Q: A phenylalanine ringed by binder side chains marks this site on fatty acyl-CoA reductase from Clupeocephala.

The target, possibly one domain of the enzyme: MVTIPEYYEGKNVLITGATGFMGKVLLEKLLRSCPGVKAAYVLVRPKAGQVPNVRIADMINCKLFDRLREEQPDFAEKIVAVNSDLTQPDLDLSIEDQETLVGCINIVFHCAATIRFNEPLKDAMQLNVLATQKMLNLAHRMKHFWCLSTCPRLCPCDRELIEEVVYPPPSITGSS

The starting minibinder: PDDYDRLQDMRKIFDKYDKDGSGTLSRDEARKAAREFLERYGEDVGLTEEQSISLFYILFQFN

A model of the two together, with the target as the first chain:
């Protein structure tokens, strides 16, 4: 069995819902426990006038990230903010961003299943189902895709929603 | 309460249900821990019980 750090070595991970409690906790634990991860792409909603680096700084500016910051002072360099809106067609991703994600993402954590929109429960559930379907549609296009999880775990031995698709990587190095 | 406070409470809840101090929770213990966490914070965090169970496993299964 591959260890968890070995599983993530050299991998690009996509996280939806990264600004929520679960997403932040998952991001911190992933980067701290798996220092060999290549990049963590986080889907965030656009804020007018803010460049991606400011958006990342705002997201991680809290005590939750203090231990990771102490142990890996440059950890923010591994975080790539991507403008997205899970309620919109194609996640409101630009064509350029879609091509980037399709070309490089290995693992998807879909943490946005409980997005609060201050709406009735039925409408919130429908939005979450549609967002998951849009993520699955994008994930099916990914050229180096390994798995998607809707109830994130770092350990691949337990599954909530897992479609394990193993692709030969274009480079043999960095695979465990 | 902010996300750091929620995380600290998760640690306290984990310790409560880790009765033998092994550093692991049985599946039943993890379910009980998740229910207690959601009782306190469920409306704020918007997590399902299964997501909360998964989060306890992620946070406390290794380093």
């Amino acid at each position: 069995m591959v260890t968890i750090p070995e599983y993530y070595e050299g991998k690009n991970v996509l996280i939806t819902g990264a600004t929520g409690f679960m997403g932040k906790v998952l991001l911190e634990k992933l980067l701290r426990s798996c220092p060999g991860v290549k990049a963590a792409y986080v889907l965030v909603r656009p804020k007018a006038g803010q460049v991606p680096n400011v958006r990342i700084a705002d997201m991680i500016n809290c005590k939750l990230f203090d231990r990771l910051r102490e142990e890996q002072p440059d950890f923010a360099e591994k975080i790539v903010a991507v403008n997205s809106d899970l309620t919109q067609p194609d996640l409101d991703l630009s064509i350029e961003d879609q091509e980037t994600l399709v070309g490089c993402i290995n693992i998807v954590f879909h943490c946005a299943a409980t997005i609060r929109f201050n709406e009735p429960l039925k409408d919130a559930m429908q939005l979450n189902v549609l967002a998951t379907q849009k993520m699955l549609n994008l994930a099916h296009r990914m050229k180096h895709f390994w798995c998607l999880s809707t109830c994130p775990r770092l350990c691949p031995c337990d599954r909530e929603l897992i479609e394990e698709v193993v692709y030969p990587p274009p480079s043999i190095t960095g695979s465990s | 309460p902010d996300d750091y406070d929620r995380l600290q409470d998760m640690r306290k809840i984990f310790d409560k249900y880790d009765k033998d101090g092994s550093g692991t929770l049985s599946r039943d213990e993890a379910r009980k821990a998740a229910r207690e966490f959601l009782e306190r914070y469920g409306e704020d965090v918007g997590l399902t019980e299964e997501q909360s169970i998964s989060l306890f496993y992620i946070l406390f299964q290794f380093n």

How do they fit together?

A: All structures and binding effects here are computed predictions, not experimental measurements. That phenylalanine is the target's Phe21, surrounded by binder residues Asp3, Arg6 and Met10 from helix 1, Phe37 and Val45 from helix 2, and Leu55 from helix 3. Helix 1 also reaches the target's Lys63–Leu64 loop, while helix 3 lies along its helical Met22, Val25, Leu26 and Lys29 and the loop around Pro152.

Q: What does the mutation Y4R do in the binder's helix 1?

A: It is predicted to impair binding, so the start remains the running best. Tyrosine and arginine both rest against the target's Lys63, but arginine brings like charges together, a plausible cost.

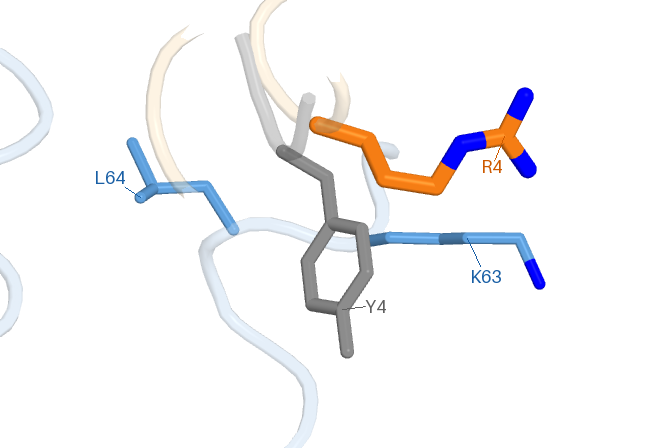
Y4R beside Lys63 and Leu64, with the old side chain gray, the new one orange and target residues blue. These views use one predicted model apiece and draw its polar contacts as dashes; the text counts only contacts that most of the models share.

Q: And its neighbor, with D3G?

A: This variant is far inferior by the score. Asp3 touches the target's Phe21 and forms a salt bridge with its Lys24; with glycine, no reliable binding arrangement emerges. Glycine removes the charge and may also loosen the helix.

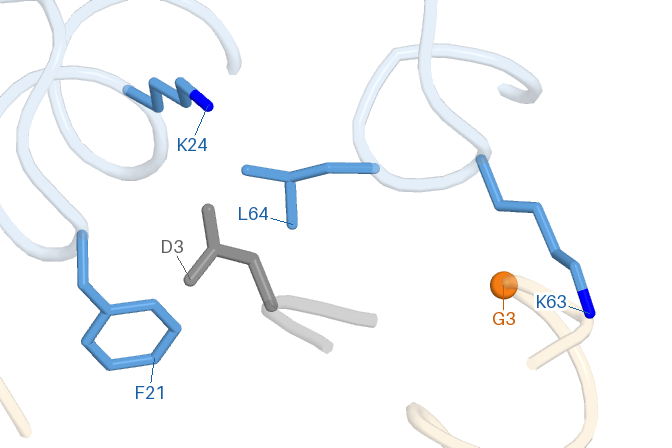
D3G laid onto the earlier pose, with target Phe21, Lys24, Lys63 and Leu64.

Q: What about I58M in helix 3?

A: It is predicted to improve binding and becomes the running best. Ile58 contacts the target's Leu26, Lys29, Pro152 and Arg153. Methionine trades Arg153 for Val25 and Leu154 and adds a backbone hydrogen bond to Lys29, while binder Ser54 and Leu55 gain contact with Pro152. A flexible, unbranched chain probably fits this largely nonpolar patch better.

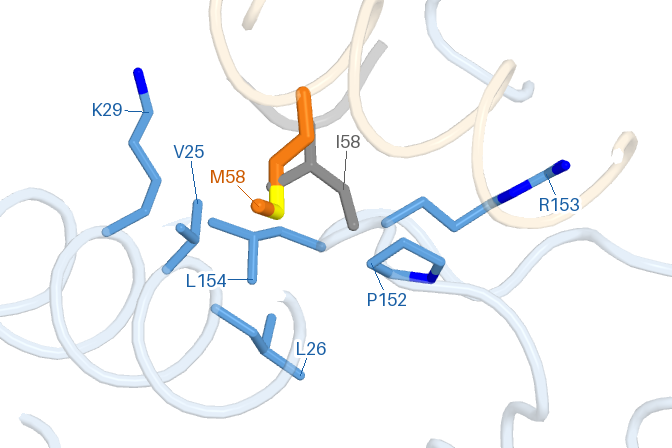
I58M among target Val25, Leu26, Lys29, Pro152, Arg153 and Leu154.

Q: With Met58 in place, how does F37L fare in helix 2?

A: Predicted binding is greatly impaired. Phe37 lies against the target's Phe21, and with leucine the binder's placement becomes uncertain. Leucine is still hydrophobic, so the ring's size or aromatic character seems to matter.

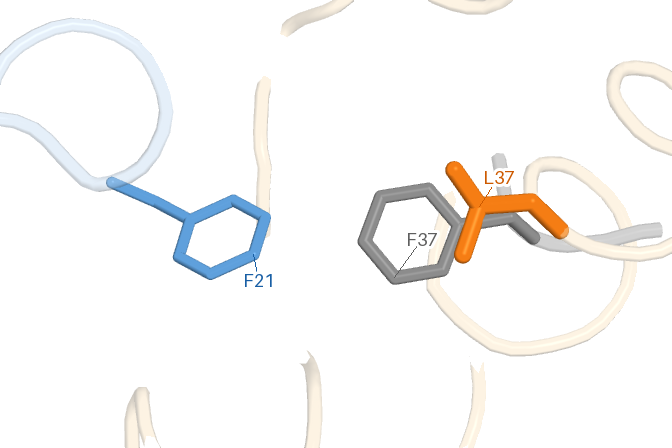
F37L beside target Phe21.

Q: What happens with L7A in helix 1?

A: By the score, it is far inferior. Leu7 nestles against the target's Leu64, whereas alanine only grazes Leu64, Phe21 and Val25. The binder shifts, and its Leu55 loses the target's Val25 and Pro152. Leucine's bulk may therefore help seat the wider interface.

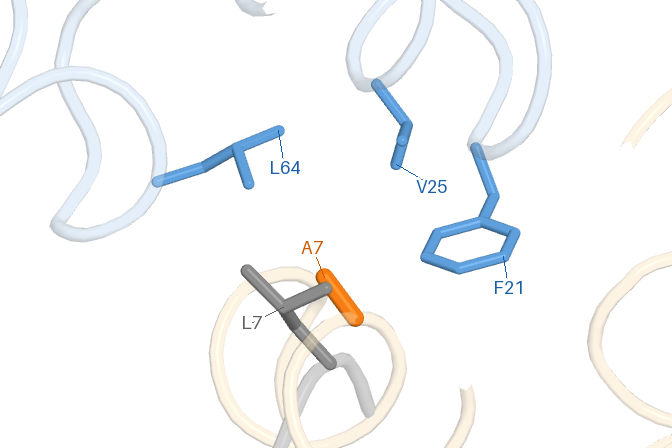
L7A with target Phe21, Val25 and Leu64.

Q: And D3M?

A: It is expected to impair binding severely. No dependable pose replaces the one in which Asp3 meets the target's Phe21 and Lys24. Methionine suits helices, which points toward the lost salt bridge as the problem.

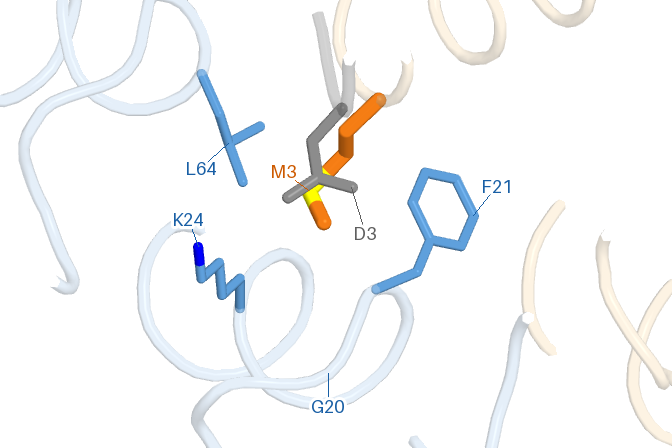
D3M near target Gly20, Phe21, Lys24 and Leu64.

Q: R6E reverses a charge in helix 1. What follows?

A: The variant is far inferior by the score. Arg6 leans on the target's Phe21, while glutamate leaves the docking unresolved. Arginine's long chain and positive charge can both suit an aromatic ring, and glutamate probably substitutes poorly.

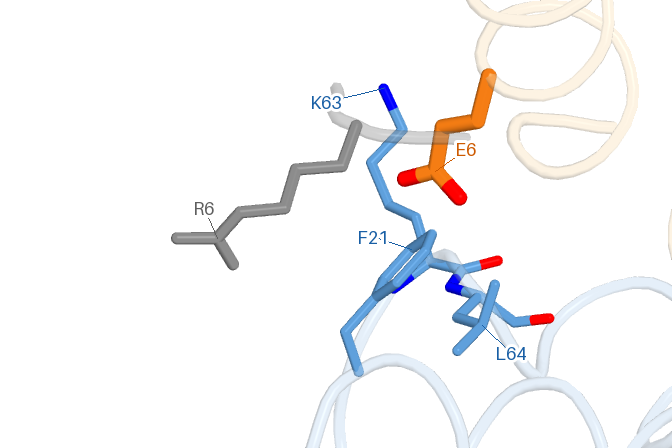
R6E laid onto the earlier pose, with target Phe21, Lys63 and Leu64.

Q: What does D3W give?

A: A large impairment of predicted binding. Tryptophan could in principle keep aspartate's contact with the target's Phe21, but it cannot form the salt bridge to Lys24, and no trustworthy pose results.

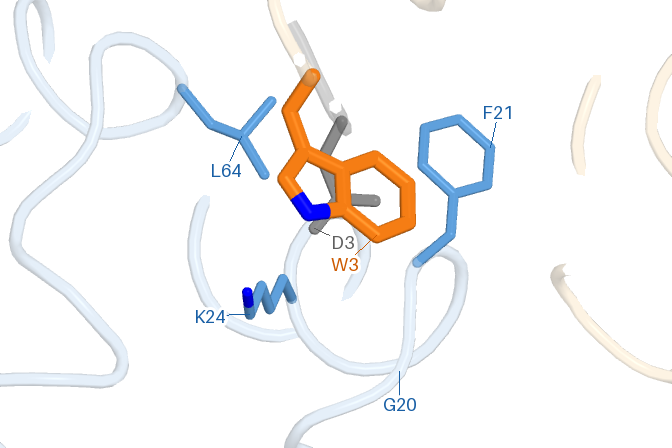
D3W laid onto the earlier pose, with target Gly20, Phe21, Lys24 and Leu64.

Q: How about L47W, in the loop between helices 2 and 3?

A: It is inferior to the running best by the score. Leu47 touches the target's Met22, and tryptophan reaches Phe21 as well. Binder Leu7 also gains Phe21, but Phe37 and Val45 lose it, suggesting that the bulky ring crowds out helix 2.

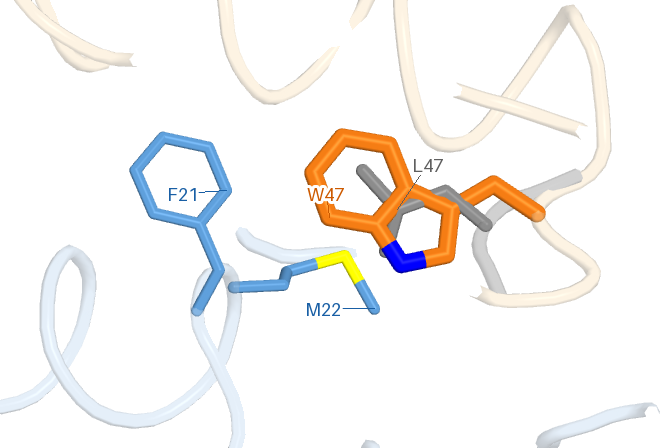
L47W beside target Phe21 and Met22.

Q: And D3I in helix 1?

A: Binding is predicted to be sharply impaired. Aspartate's contacts with the target's Phe21 and Lys24 give way to an uncertain placement. Glycine, methionine, tryptophan and isoleucine differ widely in shape, so their shared lack of negative charge is the simplest explanation.

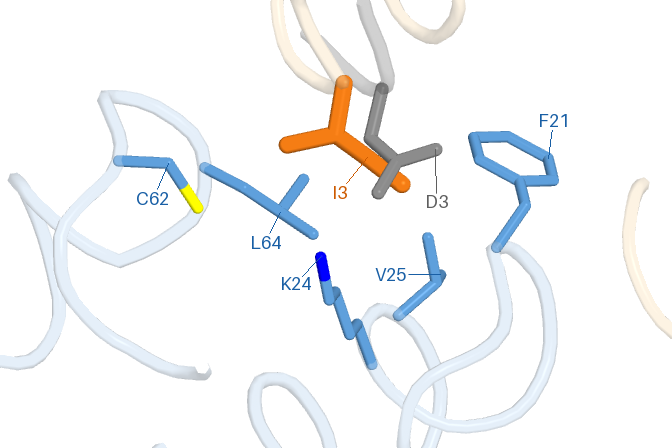
D3I laid onto the earlier pose, with target Phe21, Lys24, Val25, Cys62 and Leu64.

Q: What does L47M do in the loop?

A: It is superior by the score, and joins Met58 in the running best. Methionine keeps leucine's contact with the target's Met22 and adds Phe21. Unlike tryptophan, it does so without displacing binder Phe37 and Val45, presumably because it is slimmer and more pliable.

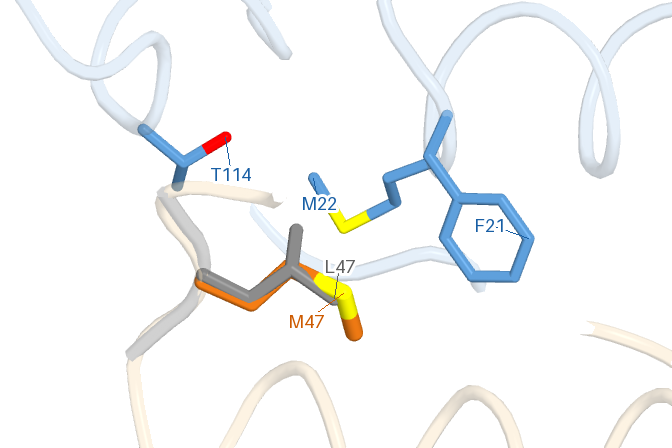
L47M with target Phe21, Met22 and Thr114.

Q: What comes of L59S in helix 3?

A: It is predicted to impair binding greatly. Leu59 covers the target's Val25, while serine merely brushes Lys29. The binder moves, its Gln51 losing the target's Cys151 and Pro152 and its Met58 losing Leu154. A small polar group apparently cannot support this hydrophobic contact.

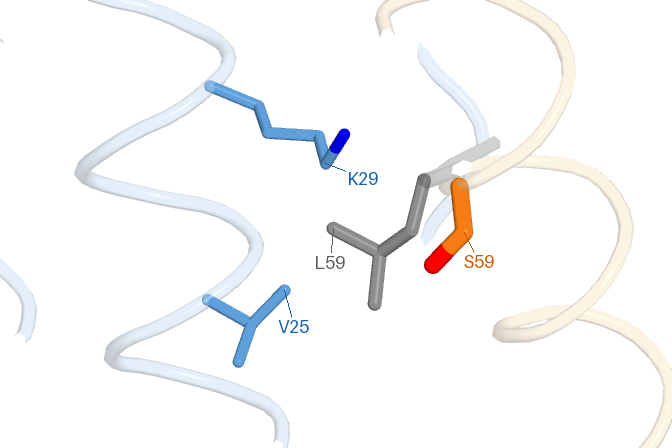
L59S near target Val25 and Lys29.

Q: And F37N in helix 2?

A: That variant is far inferior by the score. Phenylalanine meets the target's Phe21, but asparagine finds no lasting partner. The pose changes, and binder Val45 and Leu55 also leave Phe21. A new salt bridge from binder Asp44 to target Arg116 evidently does not compensate. As with leucine, the missing ring is the likely cause.

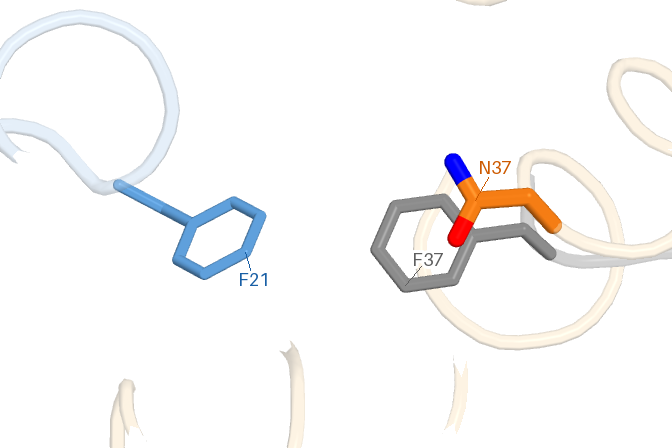
F37N beside target Phe21.

Q: What about F62K, near the binder's C-terminus?

A: It is predicted to improve binding, and is carried forward with Met47 and Met58. Just before this mutation, Phe62 has a backbone hydrogen bond to the target's Lys29. Lysine makes no persistent contact, and binder Leu55 loses target Phe21, so the contacts do not explain the gain.

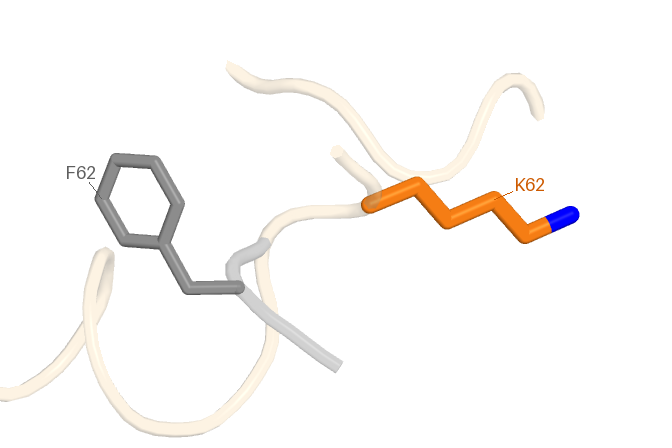
F62K with the old binder laid onto the new pose and no target residue near enough to draw.

Q: How does D44E in helix 2 compare?

A: It is essentially level by the score, so Asp44 stays. Neither residue holds a consistent contact with the target, and the charge is preserved.

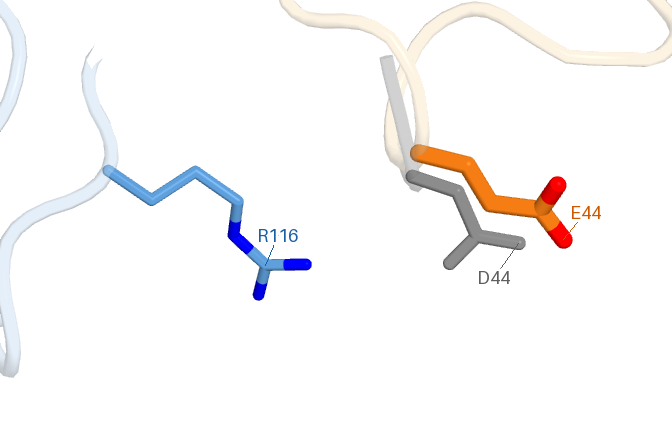
D44E near target Arg116.

Q: And M58D in helix 3?

A: It is expected to impair binding. Met58 sits among the target's Leu26, Lys29, Pro152 and Leu154, whereas aspartate touches only Arg153. Neighboring contacts rearrange too, with binder Met47 losing target Phe21. A short, charged side chain probably leaves the nonpolar patch poorly covered.

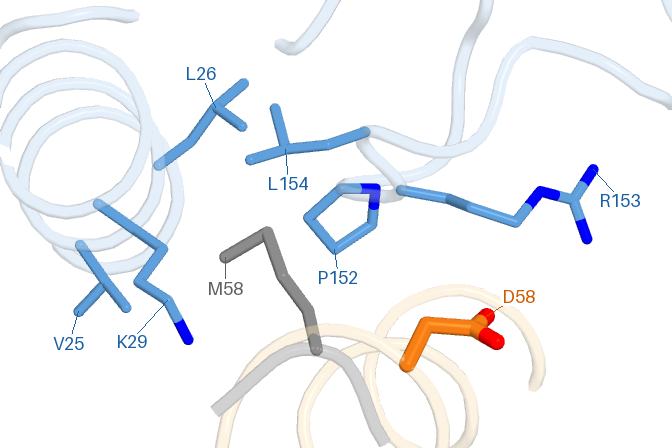
M58D among target Val25, Leu26, Lys29, Pro152, Arg153 and Leu154.

Q: Which design is best overall?

A: L47M/I58M/F62K, which is far superior to the start by the score and has a confidently predicted interface.

Its sequence: PDDYDRLQDMRKIFDKYDKDGSGTLSRDEARKAAREFLERYGEDVGMTEEQSISLFYMLFQKN

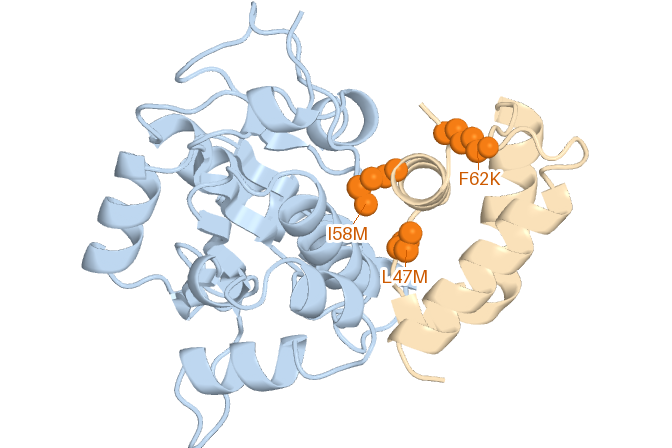
The final complex, target pale blue and binder pale orange, with the L47M/I58M/F62K side chains as orange spheres.

Q: What does this target want from a binder?

A: The predictions favor enclosing the target's Phe21 with an aromatic Phe37, supported by the binder's Arg6, Met10, Val45 and a flexible Met47. They favor Asp3 opposite the target's Lys24, Leu7 against its Leu64, and tyrosine over arginine beside its Lys63. On helix 3, they prefer Met58 in the target's Leu26–Pro152–Leu154 patch and Leu59 over its Val25. Lysine is preferred to phenylalanine at binder position 62, for unclear reasons.

They argue against removing the acid at position 3, reversing the charge at 6, shrinking 7 or 59, losing the ring at 37, putting a bulky ring at 47, or placing an acid at 58.